Q: What is the target?

A: It is a MerR family transcriptional regulator from Aquificaceae, possibly just one domain of it. The binder is a nanobody.

Q: Here are the starting sequences, each numbered sequentially rather than by an antibody scheme.

Target: MSTDRRTKAVFTIGTVSKMYNIHPQTLRLYEREGLLKPSRTEGNTRLYTEEDLEQLEFILMLARDLGVNIAGIDMILNLKKQIDEMQKGIELLIDIIKRLKTQGVNIEDVDKAIVLMSNLEKSIIKINKKP

Nanobody: QVKLEESGGGLVQAGGSLRLSCAASGSIFSLKSVGWFRQAPGKEREFVADILWSASLTYYADSVKGRFTIYRDNYKNTVYLQMNSLKPEDTAVYYCNALNRYTKREYWGQGTQVTVSS

Predicted structure:
């Protein structure tokens, strides 16, 4: 039985500026540089979603705590996007495999794949390997 | 799959405090949020609080704002619910809940009983 969750919040640029102690012009810079892509209302007001704030917090950690410049942040965000896409694929494949297992499909290789995927997910916190 | 292990429940006098813990393991890097729901006898399960897995953003039900605090320890992959100024109406089974970012699948703990005596 699904449980009612809270309504997802959206935030204006003024609220975000106050929440994170960040000038609105810096938020506009991040948007212009492609680091954030908030939506707009019909009245042209920026709306930041929870996902936008997750990204903003990551950007702020890189900029404020680690001193990464905008070009570096952009590169890291692109790598993180690739990781997120891979994780989404893994989760969808695991769901498919588990449905097949429930339907009685031969599961020997499935069980091995599930274990390997779970171990991979535990390891994939940062990308620090180079080709 | 995500496994949630709750702890920290118990019996406490009104005005007292408890800290609930929810340790998450398994496919945790795909989580969107982890939080707490509670269910008192004869009532529907209700939202208490949650925190985004990849951000500091927290949310609370009106009935617990100012008394409860949710936070996360990234090293232990554990979400805590600090419950202060407890009232008898806080008596319930508290369930940890996790939401998968991509599939929207929900994962639930087994629940931990919190009883607040008057």
């Amino acid at each position: 039985m699904s449980t009612d969750r809270r309504t997802k919040a959206v935030f204006t640029i003024g609220t975000v500026s106050k929440m994170y102690n960040i000038h609105p012009q810096t938020l506009r810079l991040y948007e212009r540089e492609g680091l954030l892509k908030p939506s707009r209302t019909e009245g042209n007001t920026r709306l930041y979603t929870e996902e936008d704030l997750e990204q903003l917090e990551f950007i702020l950690m890189l900029a404020r705590d680690l001193g990464v410049n905008i070009a570096g942040i952009d590169m890291i965000l692109n790598l993180k996007k690739q990781i997120d896409e891979m994780q989404k694929g893994i989760e969808l494949l695991i769901d498919i495999i588990k449905r097949l297992k429930t339907q009685g499909v031969n599961i020997e290789d499935v069980d091995k794949a599930i274990v390997l995927m779970s171990n991979l997910e535990k390891s994939i916190i940062k990308i620090n390997k180079k080709p | 799959q995500v496994k949630l292990e709750e702890s920290g429940g118990g019996l406490v006098q009104a005005g007292g405090s408890l800290r609930l813990s929810c340790a998450a393991s398994g496919s945790i890097f795909s989580l969107k949020s982890v939080g707490w729901f509670r269910q008192a006898p004869g009532k529907e399960r209700e939202f208490v609080a949650d925190i985004l897995w990849s951000a500091s953003l927290t949310y609370y039900a009106d009935s617990v704002k100012g008394r409860f605090t949710i936070y996360r320890d990234n090293y232990k992959n554990t979400v805590y619910l600090q419950m202060n100024s407890l009232k008898p109406e806080d008596t319930a089974v508290y369930y940890c809940n996790a939401l998968n970012r991509y599939t929207k699948r929900e994962y639930w703990g087994q629940g931990t009983q919190v009883t607040v005596s008057s």

Where is the site?

A: It spans a target loop carrying Arg5 and Arg6, an acidic helical stretch from Glu50 to Glu57, and a helical surface around Gln87 and Glu91. Every structure and binding outcome here is computed, not measured.

Q: The first mutant changes the nanobody's serine 27 to leucine in CDR1 and serine 56 to threonine in CDR2. The serines hydrogen-bond to target Glu121 and Glu57, respectively. What happens?

A: Predicted affinity increases, and this becomes the running best. Leu27 rests against target Ser118 and Glu121, while Thr56 keeps the hydrogen bonds to Glu57 and adds packing. Either extra bit of nonpolar surface may help.

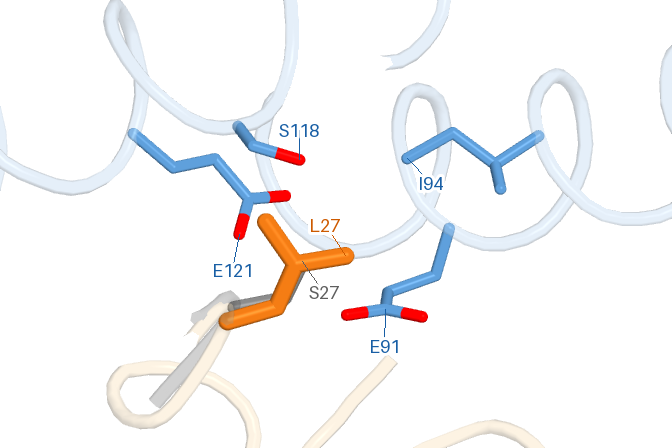
Serine 27 to leucine near target Ser118 and Glu121, with old side chains gray, new ones orange and target residues blue. In every panel, a dashed line is a polar contact in that particular model; the text counts only contacts that most of the models share.

Q: From there, what about threonine 56 to lysine with tyrosine 102 to glutamine? Thr56 holds target Glu57; Tyr102, in CDR3, lies against target Gln87, Lys88 and Glu91.

A: The predicted loss is large. Lys56 keeps only the backbone hydrogen bond, and Gln102 just grazes Lys88. Losing the hydroxyl and the broad ring probably both matter.

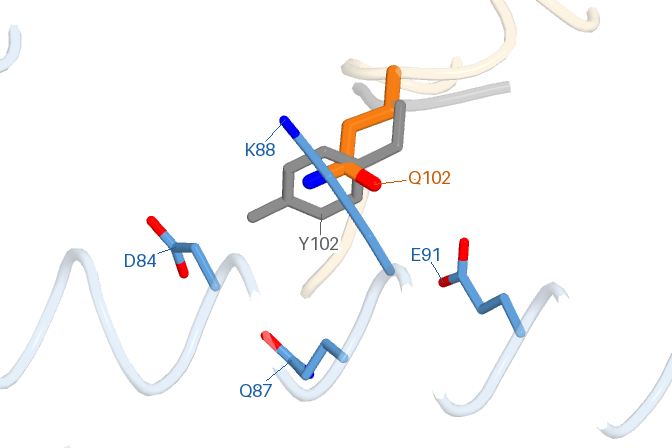
Tyrosine 102 to glutamine near target Gln87, Lys88 and Glu91.

Q: And lysine 32 to arginine with aspartate 50 to serine? Lys32 in CDR1 forms salt bridges with target Glu51 and Glu54, and Asp50 in CDR2 with target Arg5 and Arg6.

A: The calculation strongly disfavors this and yields no reliable complex. Serine gives up the negative charge facing the arginines, and arginine may fit differently from lysine.

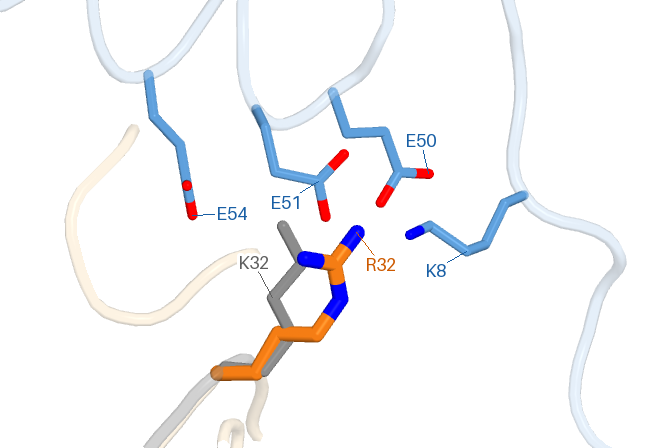
Lysine 32 to arginine, overlaid on the earlier pose near target Glu50, Glu51 and Glu54.

Q: In CDR2, Leu52 leans on target Glu50 and Glu54, and Ser54 brushes that same glutamate 54. What about leucine 52 to arginine with serine 54 to leucine?

A: This is expected to be a much weaker binder. Its placement is uncertain, but the larger side chains may crowd the helix despite arginine's complementary charge.

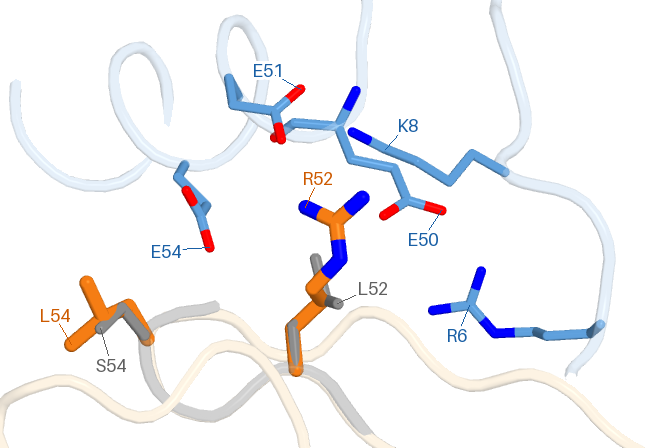
Leucine 52 to arginine and serine 54 to leucine, overlaid on the earlier pose near target Glu50 and Glu54.

Q: How about arginine 105 to lysine with glutamate 106 to isoleucine? These CDR3 residues form salt bridges with target Asp95 and Arg5, respectively.

A: Predicted affinity falls sharply, leaving no dependable pose. Lysine preserves its charge, so isoleucine, which cannot pair with Arg5, is the likelier cause.

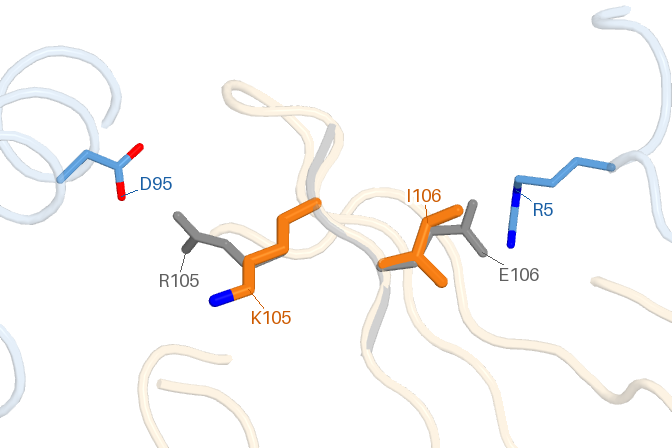
Arginine 105 to lysine and glutamate 106 to isoleucine, overlaid on the earlier pose near target Arg5 and Asp95.

Q: What of phenylalanine 29 to lysine with serine 54 to arginine? Phe29 in CDR1 lies against target Glu121, Lys122 and Lys126, while Ser54 skims target Glu54.

A: The pair is predicted to be very harmful, and its binding geometry is unresolved. Lys29 might be repelled by the target's lysines, though the substitutions are not separated.

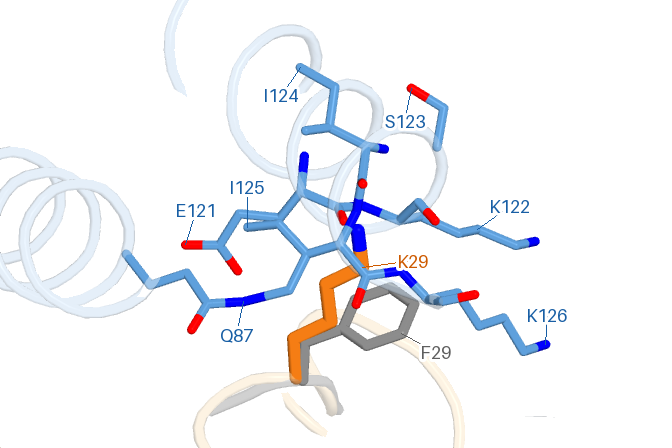
Phenylalanine 29 to lysine, overlaid on the earlier pose near target Glu121, Lys122 and Lys126.

Q: Take leucine 27 to serine with threonine 56 to arginine. Leu27 touches target Ser118 and Glu121, and Thr56 bonds to target Glu57.

A: That brings a large predicted loss, without a trustworthy pose. Ser27 is present in the starting design, so suspicion falls more on Arg56, which replaces a compact hydroxyl-bearing residue.

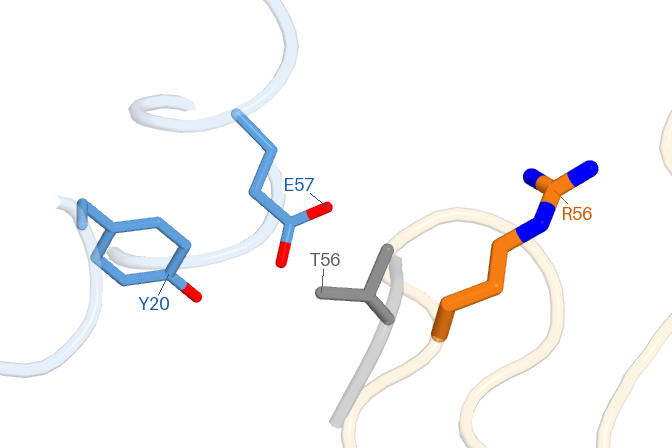
Threonine 56 to arginine, overlaid on the earlier pose near target Tyr20 and Glu57.

Q: What about serine 54 to alanine, at the edge of target Glu54, with threonine 56 to isoleucine, where the hydroxyl bonds to target Glu57?

A: The mutant is strongly disfavored by the calculation. Ala54 settles against Glu54, but Ile56 retains only the backbone bond. Isoleucine is branched like threonine, which suggests the hydroxyl is what counts.

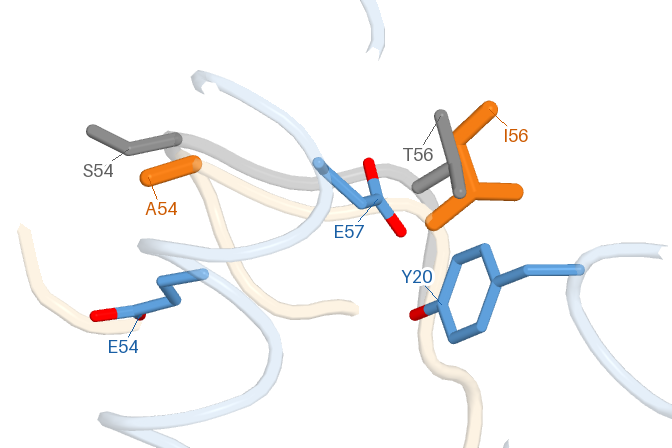
Serine 54 to alanine and threonine 56 to isoleucine near target Glu54 and Glu57.

Q: Ser33 in CDR1 hydrogen-bonds to target Arg5, and Arg101 in CDR3 pairs with target Glu54. How does serine 33 to proline with arginine 101 to phenylalanine fare?

A: Predicted affinity decreases greatly, and no convincing complex emerges. Neither replacement can make the old polar contact, and proline may also distort the backbone.

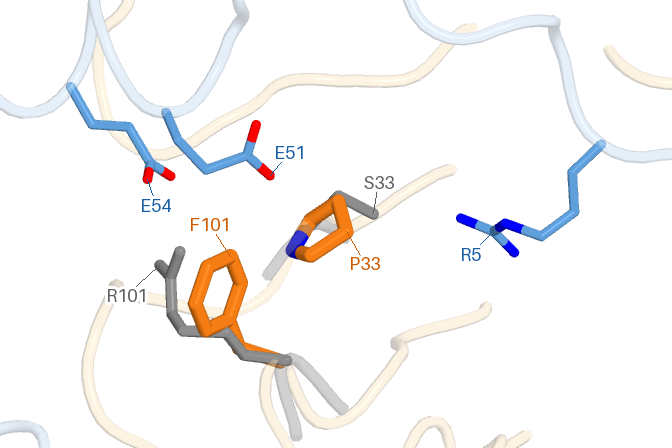
Serine 33 to proline and arginine 101 to phenylalanine, overlaid on the earlier pose near target Arg5, Glu51 and Glu54.

Q: And phenylalanine 29 to serine with threonine 103 to serine? Phe29 meets target Glu121, Lys122 and Lys126; Thr103 in CDR3 meets target Glu91.

A: This is predicted to be harmless but no real gain, so the running best stays. Ser29 only grazes target Gln87, and Ser103 has no lasting contact. The old packing appears dispensable.

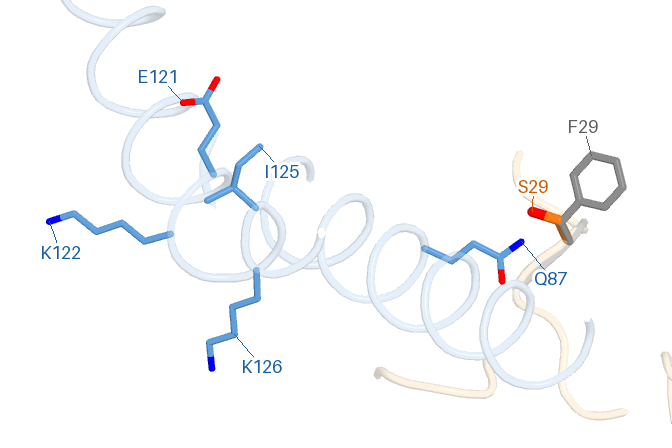
Phenylalanine 29 to serine near target Gln87, Glu121, Lys122 and Lys126.

Q: What about lysine 32 to asparagine with arginine 105 to asparagine? Lys32 pairs with target Glu51 and Glu54, and Arg105 with target Asp95.

A: A far weaker binder is expected, with no settled pose. Removing positive charges that face acidic residues is a plausible reason.

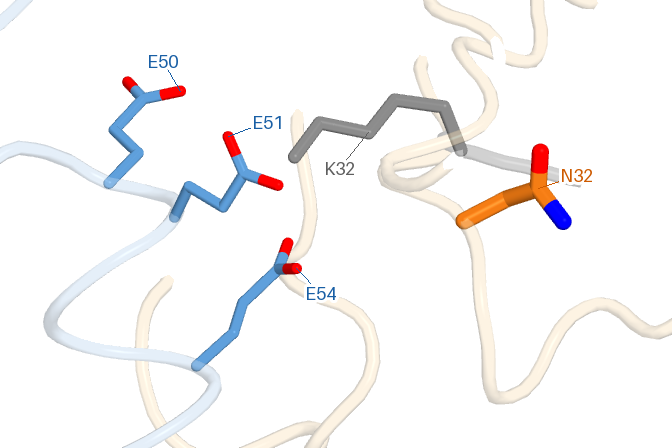
Lysine 32 to asparagine near target Glu50, Glu51 and Glu54.

Q: Ser30 in CDR1 and Asn100 in CDR3 both hydrogen-bond to target Glu91. What comes of serine 30 to methionine with asparagine 100 to arginine?

A: The predicted loss is large. Met30 packs against target Ile90 and Glu91, and Arg100 forms a salt bridge with Glu91, but nanobody Tyr102 loses its hydrogen bond to target Gln87. Small hydrogen-bond donors may suit Glu91 better.

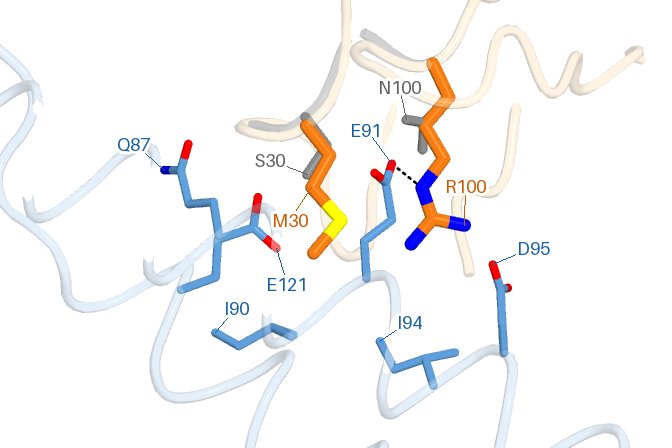
Serine 30 to methionine and asparagine 100 to arginine near target Ile90 and Glu91.

Q: How about leucine 27 to serine with threonine 56 to aspartate? Leu27 contacts target Ser118 and Glu121, and Thr56 contacts target Glu57.

A: The calculation heavily disfavors it. Ser27 scarcely reaches target Glu91, and Asp56 keeps just the backbone bond. Aspartate probably makes a poor partner for the like-charged Glu57.

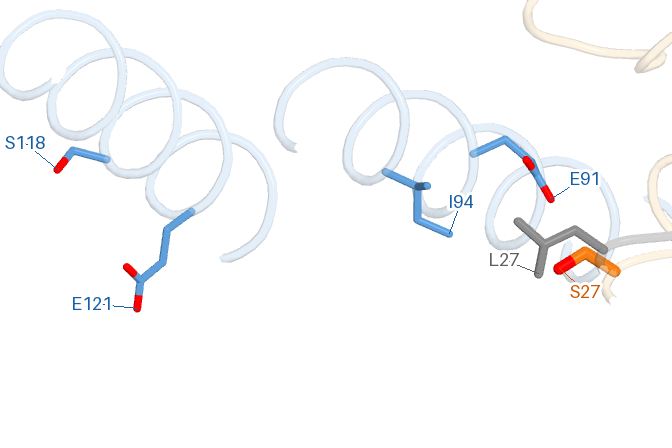
Leucine 27 to serine near target Glu91, Ser118 and Glu121.

Q: And phenylalanine 29 to tryptophan with asparagine 97 to methionine? Phe29 lies on target Glu121, Lys122 and Lys126; Asn97 in CDR3 hydrogen-bonds to target Arg5.

A: Predicted affinity decreases. Trp29 packs against target Gln87 and Ile90 instead. Met97 makes no stable contact, and nanobody Ser33 and Leu99 also release Arg5, which may explain the loss.

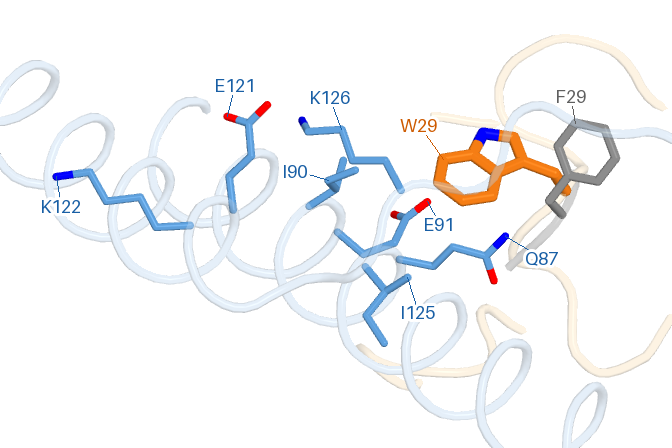
Phenylalanine 29 to tryptophan near target Gln87, Ile90 and Glu121.

Q: What about serine 54 to arginine with glutamate 106 to aspartate? Ser54 brushes target Glu54, and Glu106 pairs with target Arg5.

A: This is a predicted gain and becomes the running best. Arg54 lies along target Glu54, forms a salt bridge with Asp84 and hydrogen-bonds to Gln87, despite nearby Lys80. Asp106 keeps the bridge to Arg5. Arginine's reach plausibly helps, though neither substitution is isolated. Its earlier loss alongside Lys29 may therefore reflect that partner.

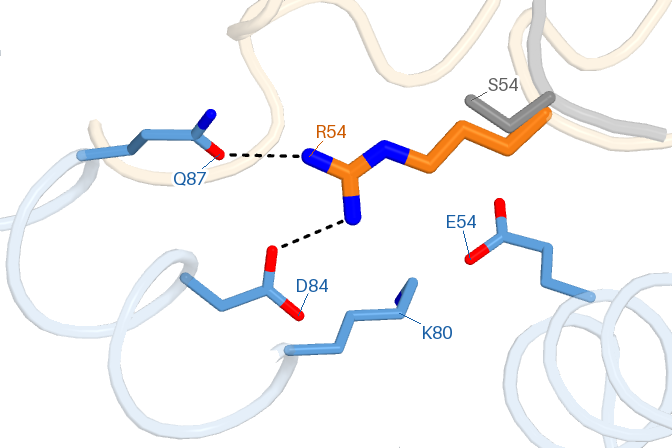
Serine 54 to arginine near target Glu54, Lys80, Asp84 and Gln87.

Q: In that design, Phe29 rests on target Gln87, and Tyr107 in CDR3 just reaches target Glu91. What about phenylalanine 29 to aspartate with tyrosine 107 to methionine?

A: The pair is predicted to be harmful. Asp29 hardly contacts Gln87, and Met107 has no steady partner. Since serine at 29 is tolerated earlier, lost packing alone explains little; the added negative charge may matter.

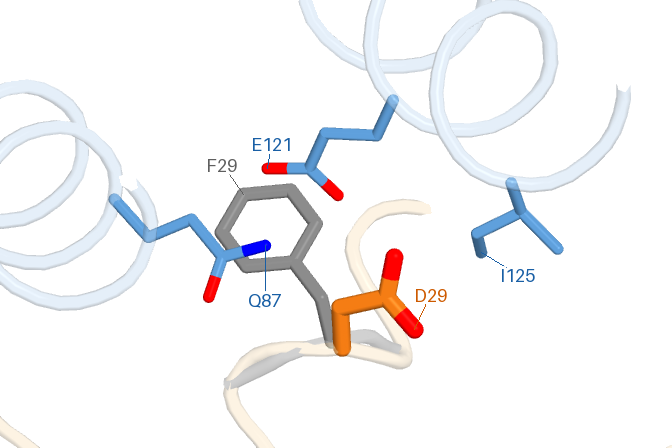
Phenylalanine 29 to aspartate near target Gln87 and Glu121, with the old binder overlaid on the new pose.

Q: And lysine 32 to isoleucine with tyrosine 102 to asparagine? Lys32 now pairs with target Glu50, Glu51 and Glu54; Tyr102 covers target Gln87, Lys88 and Glu91.

A: Predicted affinity drops steeply, with no credible pose. Losing both the charge and the ring probably weakens the hold on separate helices.

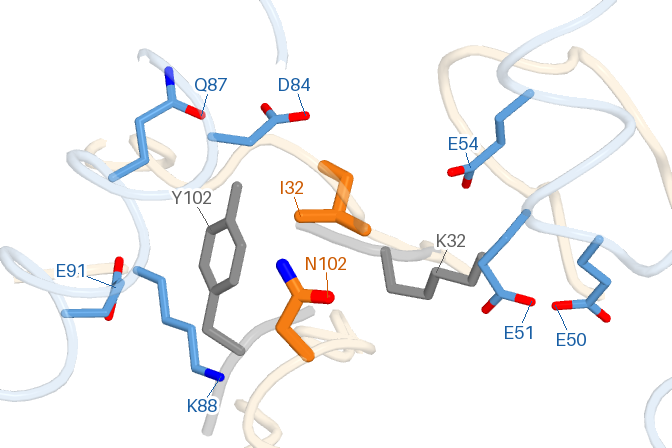
Lysine 32 to isoleucine and tyrosine 102 to asparagine, overlaid on the earlier pose near target Glu51, Glu54, Gln87 and Lys88.

Q: Which design is best overall?

A: It carries serine 27 to leucine, serine 54 to arginine, serine 56 to threonine and glutamate 106 to aspartate. It is expected to be a much stronger binder than the start, and its interface is confidently modelled.

Final nanobody: QVKLEESGGGLVQAGGSLRLSCAASGLIFSLKSVGWFRQAPGKEREFVADILWRATLTYYADSVKGRFTIYRDNYKNTVYLQMNSLKPEDTAVYYCNALNRYTKRDYWGQGTQVTVSS

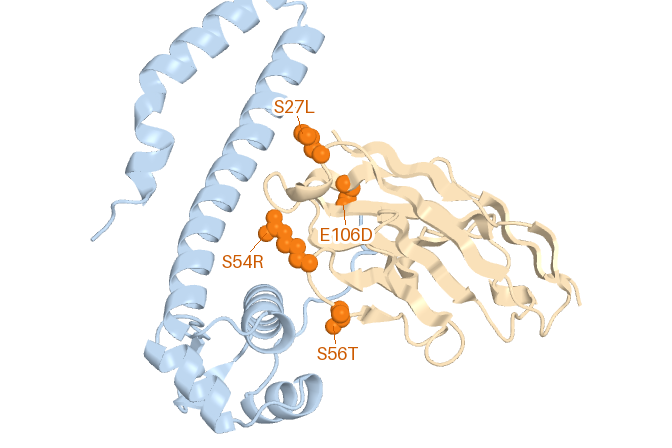
The final complex, with the target pale blue, the nanobody pale orange and side chains differing from the start as orange spheres.

Q: What does this target want from a binder?

A: The predictions favor matched charges: nanobody Lys32 and Arg101 facing the acidic helix, Arg54 reaching target Asp84, and acidic residues at 50 and 106 facing target Arg6 and Arg5. They also favor a small hydroxyl-bearing residue at 56 for target Glu57, small polar residues at 30 and 100 for target Glu91, Asn97 for target Arg5, and a tyrosine ring at 102.

They disfavor removing those charges, adding charge at 29, or putting charged or purely nonpolar side chains at 56. An opposite charge nearby is no guarantee of a predicted gain. Because the substitutions come in pairs, each single-position preference remains an inference.